Nanobody variants against a plasmid-related protein from Paracidovorax

The nanobody covers a mostly helical surface of its target, a plasmid-related protein from Paracidovorax. Small alanines, aromatic rings and side chains of both charges line this surface, which also takes in two short stretches of loop.

Target sequence: MSAADDHGPAGFDETLWAHRCAELAARARGRSGAVWELYVRNLSADVDEVMPTVPTAARQRAAEIARDFGYETREVLAAEAPHPGQCAHFLPFDSCPLGCGSVEEHE

Starting nanobody: QLQLVESGGGLVQPGGSLRLSCEASGFEFPYAFMGWYRQAPGKQRELVAYIDYLRLIEYADSVKGRFTISRDNAKNTVYLQMNSLRPEDTAIYYCAKQRGPFGGSNADYWGKGTPVTVSS

All structures and binding outcomes here are computed predictions, not measurements. Residues are numbered sequentially along each chain, not by an antibody scheme. Each trial edits the best nanobody so far, called the template, and is compared with it.

Trial 1 puts serine in place of Arg99 and valine in place of Pro101, both in CDR3. For this binder, the pair is predicted to hinder binding. In the template, Arg99 forms a salt bridge with target Glu72 and hydrogen bonds to the backbone of target Arg67 and Tyr71, despite the like charge of Arg67. Pro101 rests against target Tyr39. The variant has no reliable pose; serine lacks arginine's reach and charge, but either edit could be responsible.

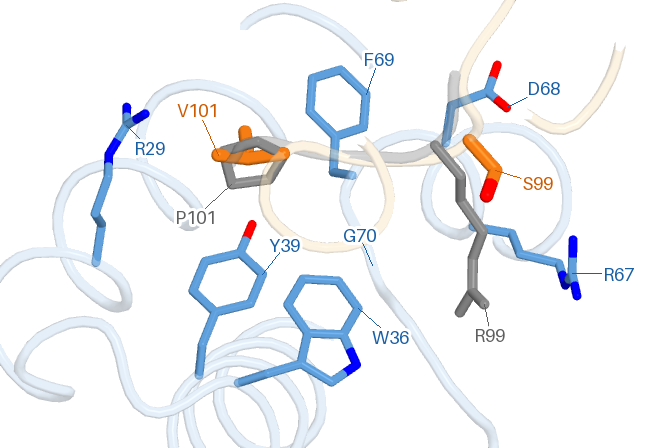
Serine at 99 and valine at 101, laid onto the template's pose near target Arg29, Tyr39 and Arg67, with old side chains gray, new ones orange and target residues blue. The close-ups each come from a single predicted structure, whose polar contacts are dashed; the text goes by what most predictions agree on, which may be fewer bonds.

Trial 2, serine in place of Pro30 in CDR1, seems to help binding in the model. Neither residue makes a steady contact with the target, so direct contacts do not explain the gain. Ser30 is carried forward.

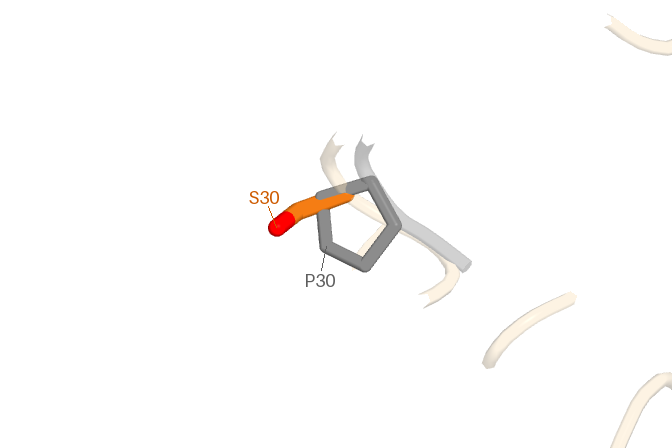
Serine in place of Pro30, with the old binder laid onto the new pose and no target residue close enough to draw.

In trial 3, with glutamate in place of Tyr31 in CDR1 and isoleucine in place of Tyr53 in CDR2, predicted affinity falls sharply. Tyr31 lies against target Ala18, His19, Ala22 and Phe69, while Tyr53 touches target Ala22 and hydrogen bonds to its backbone. The variant cannot be placed with confidence. A carboxylate probably suits this largely nonpolar patch poorly, although the two edits are not separated.

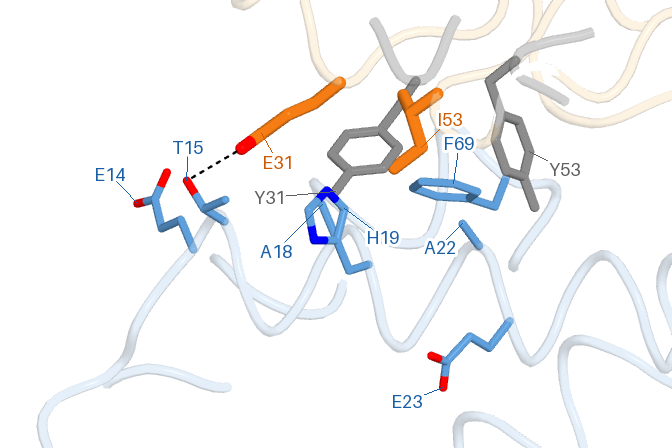
Glutamate at 31 and isoleucine at 53, near target Ala18, His19, Ala22 and Phe69.

Trial 4 puts histidine in place of Tyr31 and isoleucine in place of Tyr50, which is predicted to hinder binding greatly. Tyr50, in CDR2, only grazes target Arg29, so losing the broader packing of Tyr31 is the likelier cause. No dependable pose is available to check that inference.

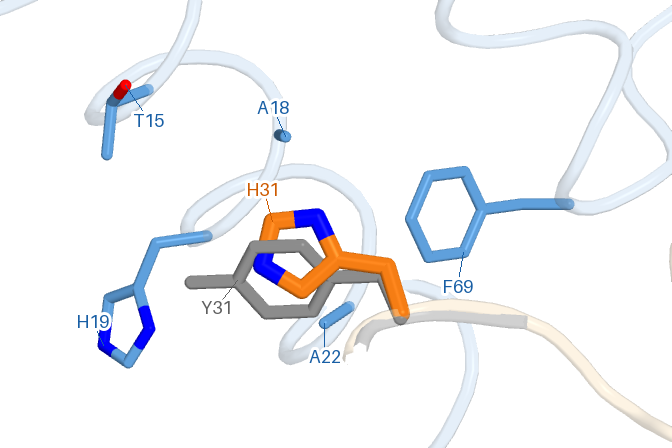
Histidine at 31, laid onto the template's pose near target Ala18, His19 and Phe69.

Trial 5, tyrosine in place of Pro101 and leucine in place of Phe102, seems to hurt modelled binding badly. Both original CDR3 residues contact target Arg29 and Tyr39, and Phe102 also reaches target Ala34 and Trp36. The variant's placement is uncertain. The edits remove a backbone constraint and a flat ring at 102, either of which may fit the loop to this aromatic patch.

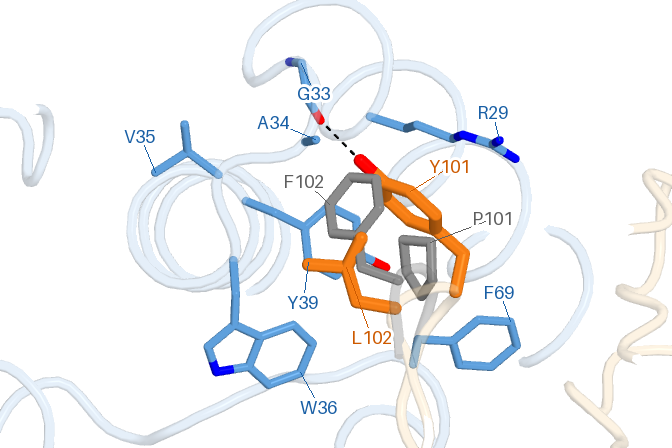
Tyrosine at 101 and leucine at 102, near target Arg29, Trp36 and Tyr39.

In trial 6, with tryptophan in place of Glu58 in CDR2 and lysine in place of Arg99, computed affinity drops steeply. No clear pose emerges. Tryptophan cannot keep the salt bridge from Glu58 to target Arg29. Lysine stays positive, but probably cannot engage target Glu72 and two backbone groups at once as arginine does.

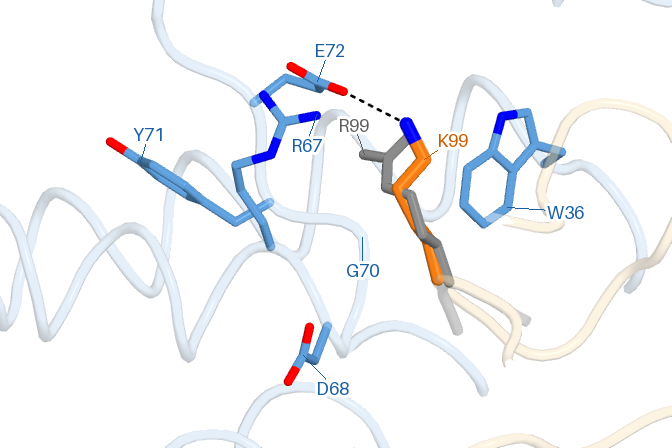
Lysine at 99, near target Arg67, Tyr71 and Glu72.

Trial 7 puts phenylalanine in place of Tyr53 and aspartate in place of Asn106 in CDR3, a pair expected to hinder binding. Phenylalanine lacks the hydroxyl that can bond to the backbone of target Ala22, and aspartate brings a charge to where Asn106 meets target Trp36. Either could matter, and the new contacts are unresolved.

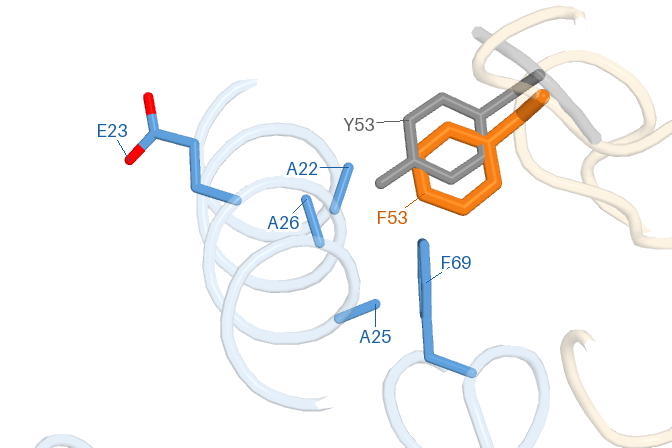
Phenylalanine at 53, near target Ala22, Ala25 and Phe69.

Trial 8, valine in place of Phe33 in CDR1, appears to hurt predicted binding. Phe33 sits against target Phe69, and the variant has no trustworthy pose. Valine is plausibly too short to replace this contact between aromatic residues.

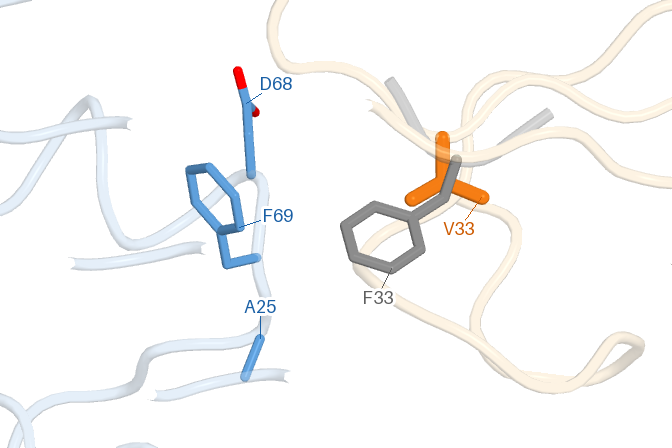
Valine at 33, near target Ala25, Asp68 and Phe69.

In trial 9, with isoleucine in place of Phe33 and serine in place of Asn106, predicted affinity goes down. The original residues meet target Phe69 and Trp36, respectively. Both replacements are smaller and may cover those rings less well, though the model cannot settle their positions.

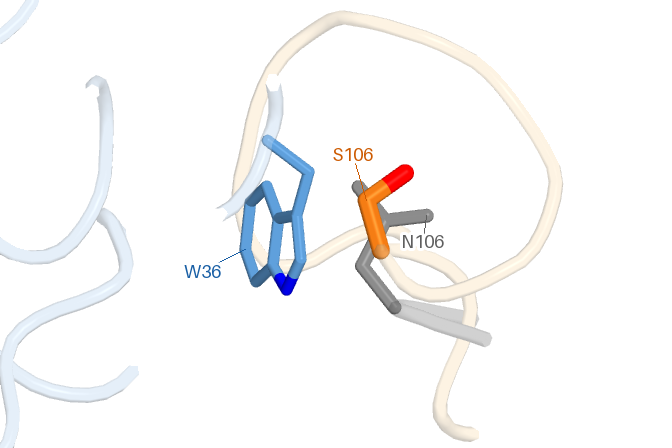
Serine at 106, near target Trp36.

Trial 10 puts alanine in place of Gly100 in CDR3, and this alone is predicted to hinder binding severely. Gly100 shares a backbone-to-backbone hydrogen bond with target Asp68. One added methyl group leaves no convincing pose, suggesting that the loop needs either glycine's small size or its unusual backbone angles.

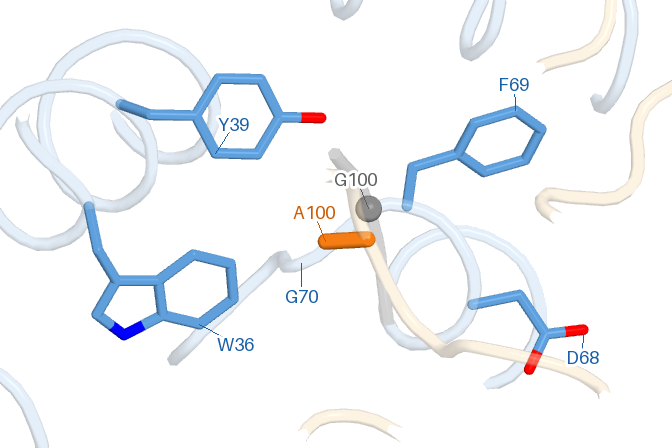
Alanine at 100, near target Tyr39, Asp68 and Phe69.

Trial 11, phenylalanine in place of Gly100 and valine in place of Phe102, seems to do great harm to computed binding. The pose is again uncertain. A bulky ring may crowd the approach to target Asp68, while valine offers less surface to target Trp36 and Tyr39.

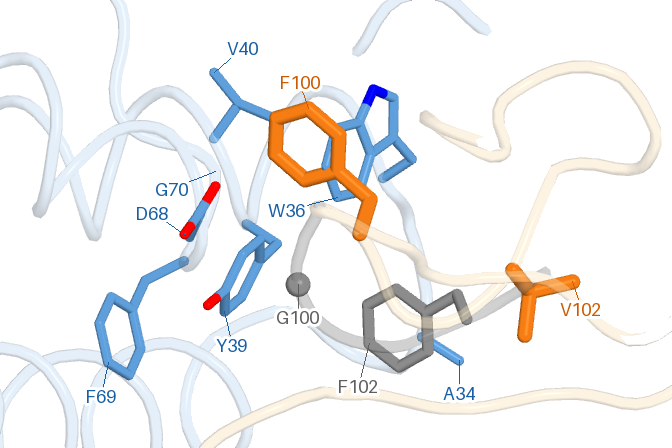
Phenylalanine at 100 and valine at 102, laid onto the template's pose near target Trp36, Tyr39 and Asp68.

In trial 12, with tyrosine in place of Gly100 and leucine in place of Pro101, predicted affinity is far lower. The contacts with target Asp68, Arg29 and Tyr39 can no longer be assigned. The glycine-proline pair probably shapes the loop to follow this surface.

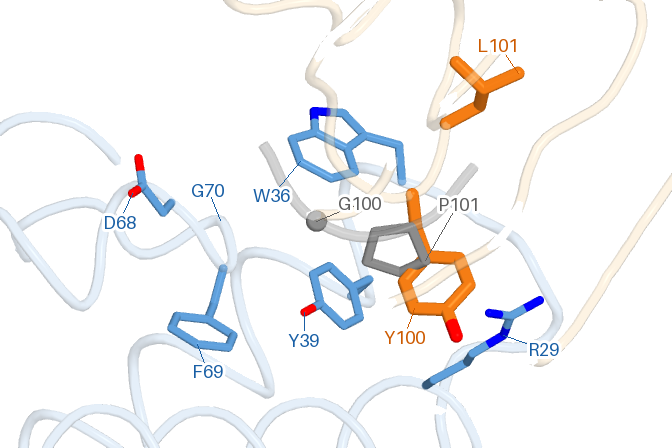
Tyrosine at 100 and leucine at 101, laid onto the template's pose near target Arg29, Tyr39 and Asp68.

Trial 13 puts asparagine in place of Lys97 in CDR3, which is expected to hinder binding strongly. Lys97 forms a salt bridge with target Asp68 that the shorter, neutral asparagine cannot make, and the variant has no reliable placement. This single edit points to the charge pair as an important anchor.

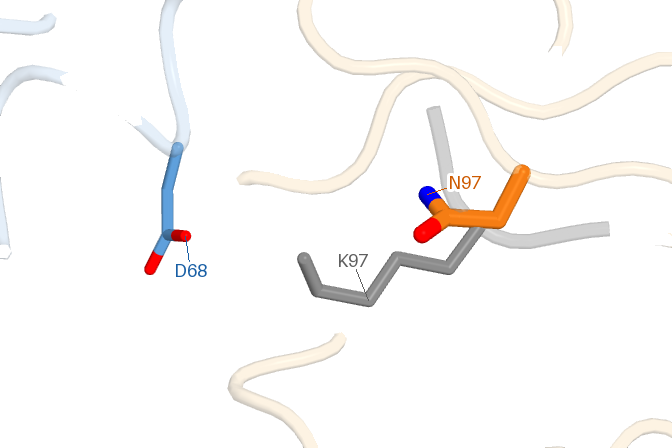
Asparagine at 97, near target Asp68.

Trial 14, histidine in place of Tyr53 and methionine in place of Phe102, seems to hurt binding in the model. Methionine keeps the partners of Phe102 and adds target Val35. Histidine, however, only brushes target Ala22 and loses the backbone hydrogen bond, while binder Tyr31 loses its packing against target His19 and Ala22. The visible losses lie around that helix, but methionine may also contribute.

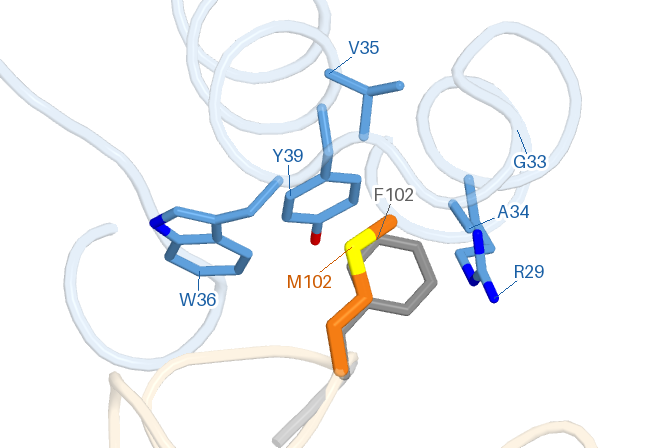
Methionine at 102, near target Arg29, Val35, Trp36 and Tyr39.

In trial 15, with threonine in place of Glu28 in CDR1 and phenylalanine in place of Leu56 in CDR2, predicted affinity goes up. Leu56 hardly reaches target Arg29, whereas Phe56 lies against it, as aromatic rings often do with arginine. Position 28 has no steady contact before or after. Binder Leu54 gains contact with target Ala26, and Arg99 gains a backbone hydrogen bond with target Gly70 as Gly100 loses its bond with target Asp68. The new ring is a plausible cause, though it is not tested alone. Both edits join the template.

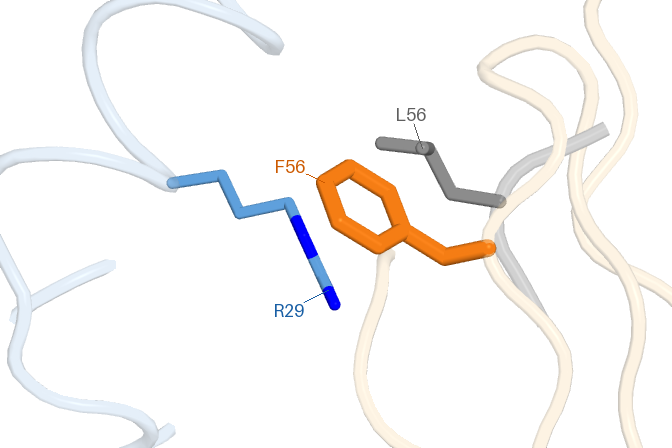
Phenylalanine at 56, near target Arg29.

Trial 16 puts serine in place of Tyr53 and tyrosine in place of Phe102, and the pair is predicted to help binding. Tyr102 keeps the ring contacts with target Arg29, Ala34 and Tyr39, adds target Val35 and Trp36, and hydrogen bonds to the Arg29 backbone. Ser53 gives up the bond to target Ala22 and only skims that residue and Phe69. Binder Leu54 now meets Ala22, and binder Tyr31 trades target His19 and Ala22 for Ile65 and a hydrogen bond to the Glu14 backbone. Both edits are kept.

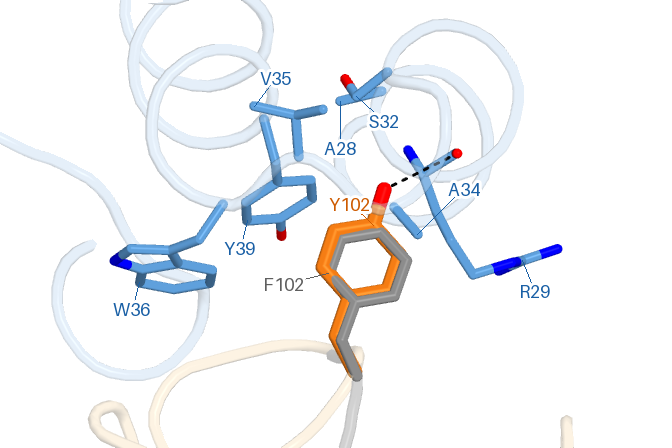
Tyrosine at 102, near target Arg29, Ala34, Val35, Trp36 and Tyr39.

Trial 17, leucine in place of Tyr102 and aspartate in place of Asn106, appears to hurt modelled binding severely. No firm pose results. Leucine has neither the ring nor the hydroxyl that suit the patch around target Arg29, and aspartate may be unfavorable beside target Trp36.

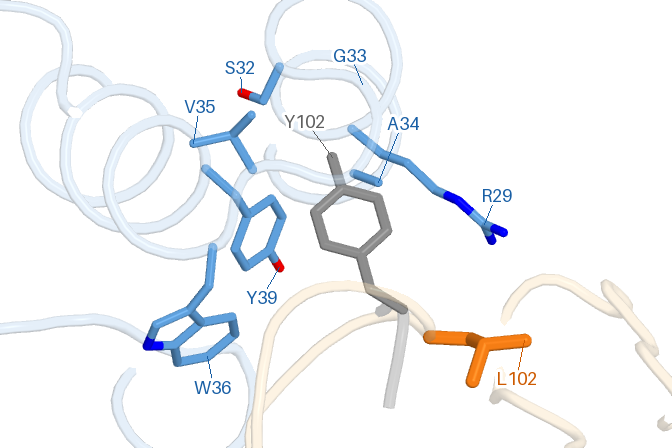
Leucine at 102, near target Arg29, Trp36 and Tyr39.

In trial 18, with tyrosine back in place of Ser53, computed affinity goes down. Tyr53 regains its packing and hydrogen bond at target Ala22. Binder Tyr31 returns to target His19 and Ala22 at the expense of Glu14 and Ile65, and binder Leu54 loses Ala22. This isolates serine as the better residue in this template, perhaps because it leaves its neighbors room to fit, even though it makes less contact itself.

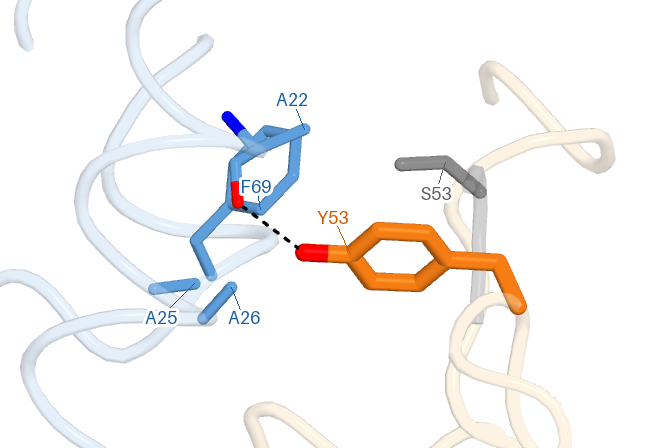
Tyrosine at 53, near target Ala22, Ala25, Ala26 and Phe69.

Trial 19 puts isoleucine in place of Phe33 and phenylalanine in place of Tyr102, which is predicted to hinder binding greatly. Ile33 loses the contact with target Phe69. Phe102 retains most of the packing but loses target Val35 and the bond to the Arg29 backbone, and binder Tyr31 loses its bond to target Glu14. Weakening two patches together may explain the size of the drop.

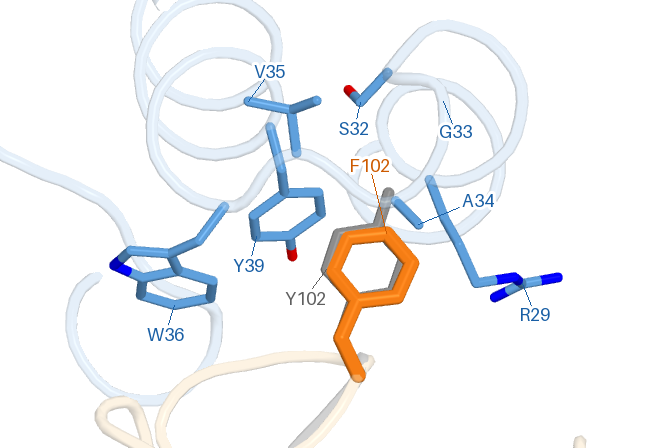
Phenylalanine at 102, near target Arg29, Val35, Trp36 and Tyr39.

The best design overall is that of trial 16, with far better predicted binding than the start. It carries Thr28, Ser30, Ser53, Phe56 and Tyr102.

Final nanobody: QLQLVESGGGLVQPGGSLRLSCEASGFTFSYAFMGWYRQAPGKQRELVAYIDSLRFIEYADSVKGRFTISRDNAKNTVYLQMNSLRPEDTAIYYCAKQRGPYGGSNADYWGKGTPVTVSS

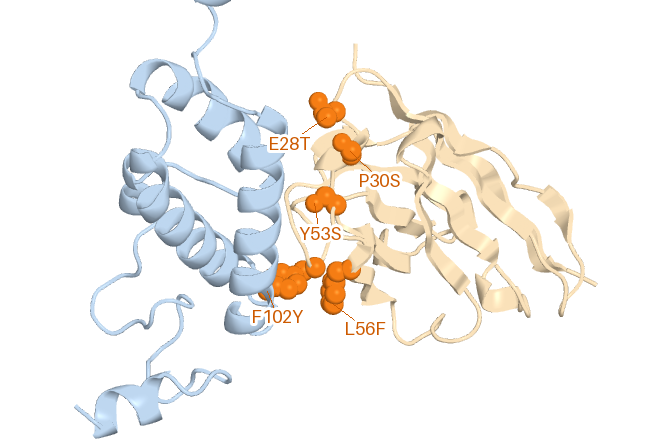
The final complex, with the target pale blue, the binder pale orange and side chains that differ from the start as orange spheres.

Against this target, the predictions favor a CDR3 with long, positive side chains, Lys97 for target Asp68 and Arg99 for target Glu72 and the nearby backbone, followed by Gly100 and Pro101. They favor an aromatic ring at 102 against target Arg29, Trp36 and Tyr39, where tyrosine adds a hydrogen bond whose benefit is not isolated, with neutral Asn106 alongside. Elsewhere, binder Tyr31 and Phe33 cover target Phe69, Phe56 covers target Arg29, and a small Ser53 appears to let Leu54 meet target Ala22. The predictions argue against any side chain at 100, loss of the charge at 97 and a smaller aliphatic residue at 33. On the weaker evidence of paired edits, they also disfavor replacing Arg99 or Pro101, aliphatic residues at 102, and acidic residues at 31 or 106.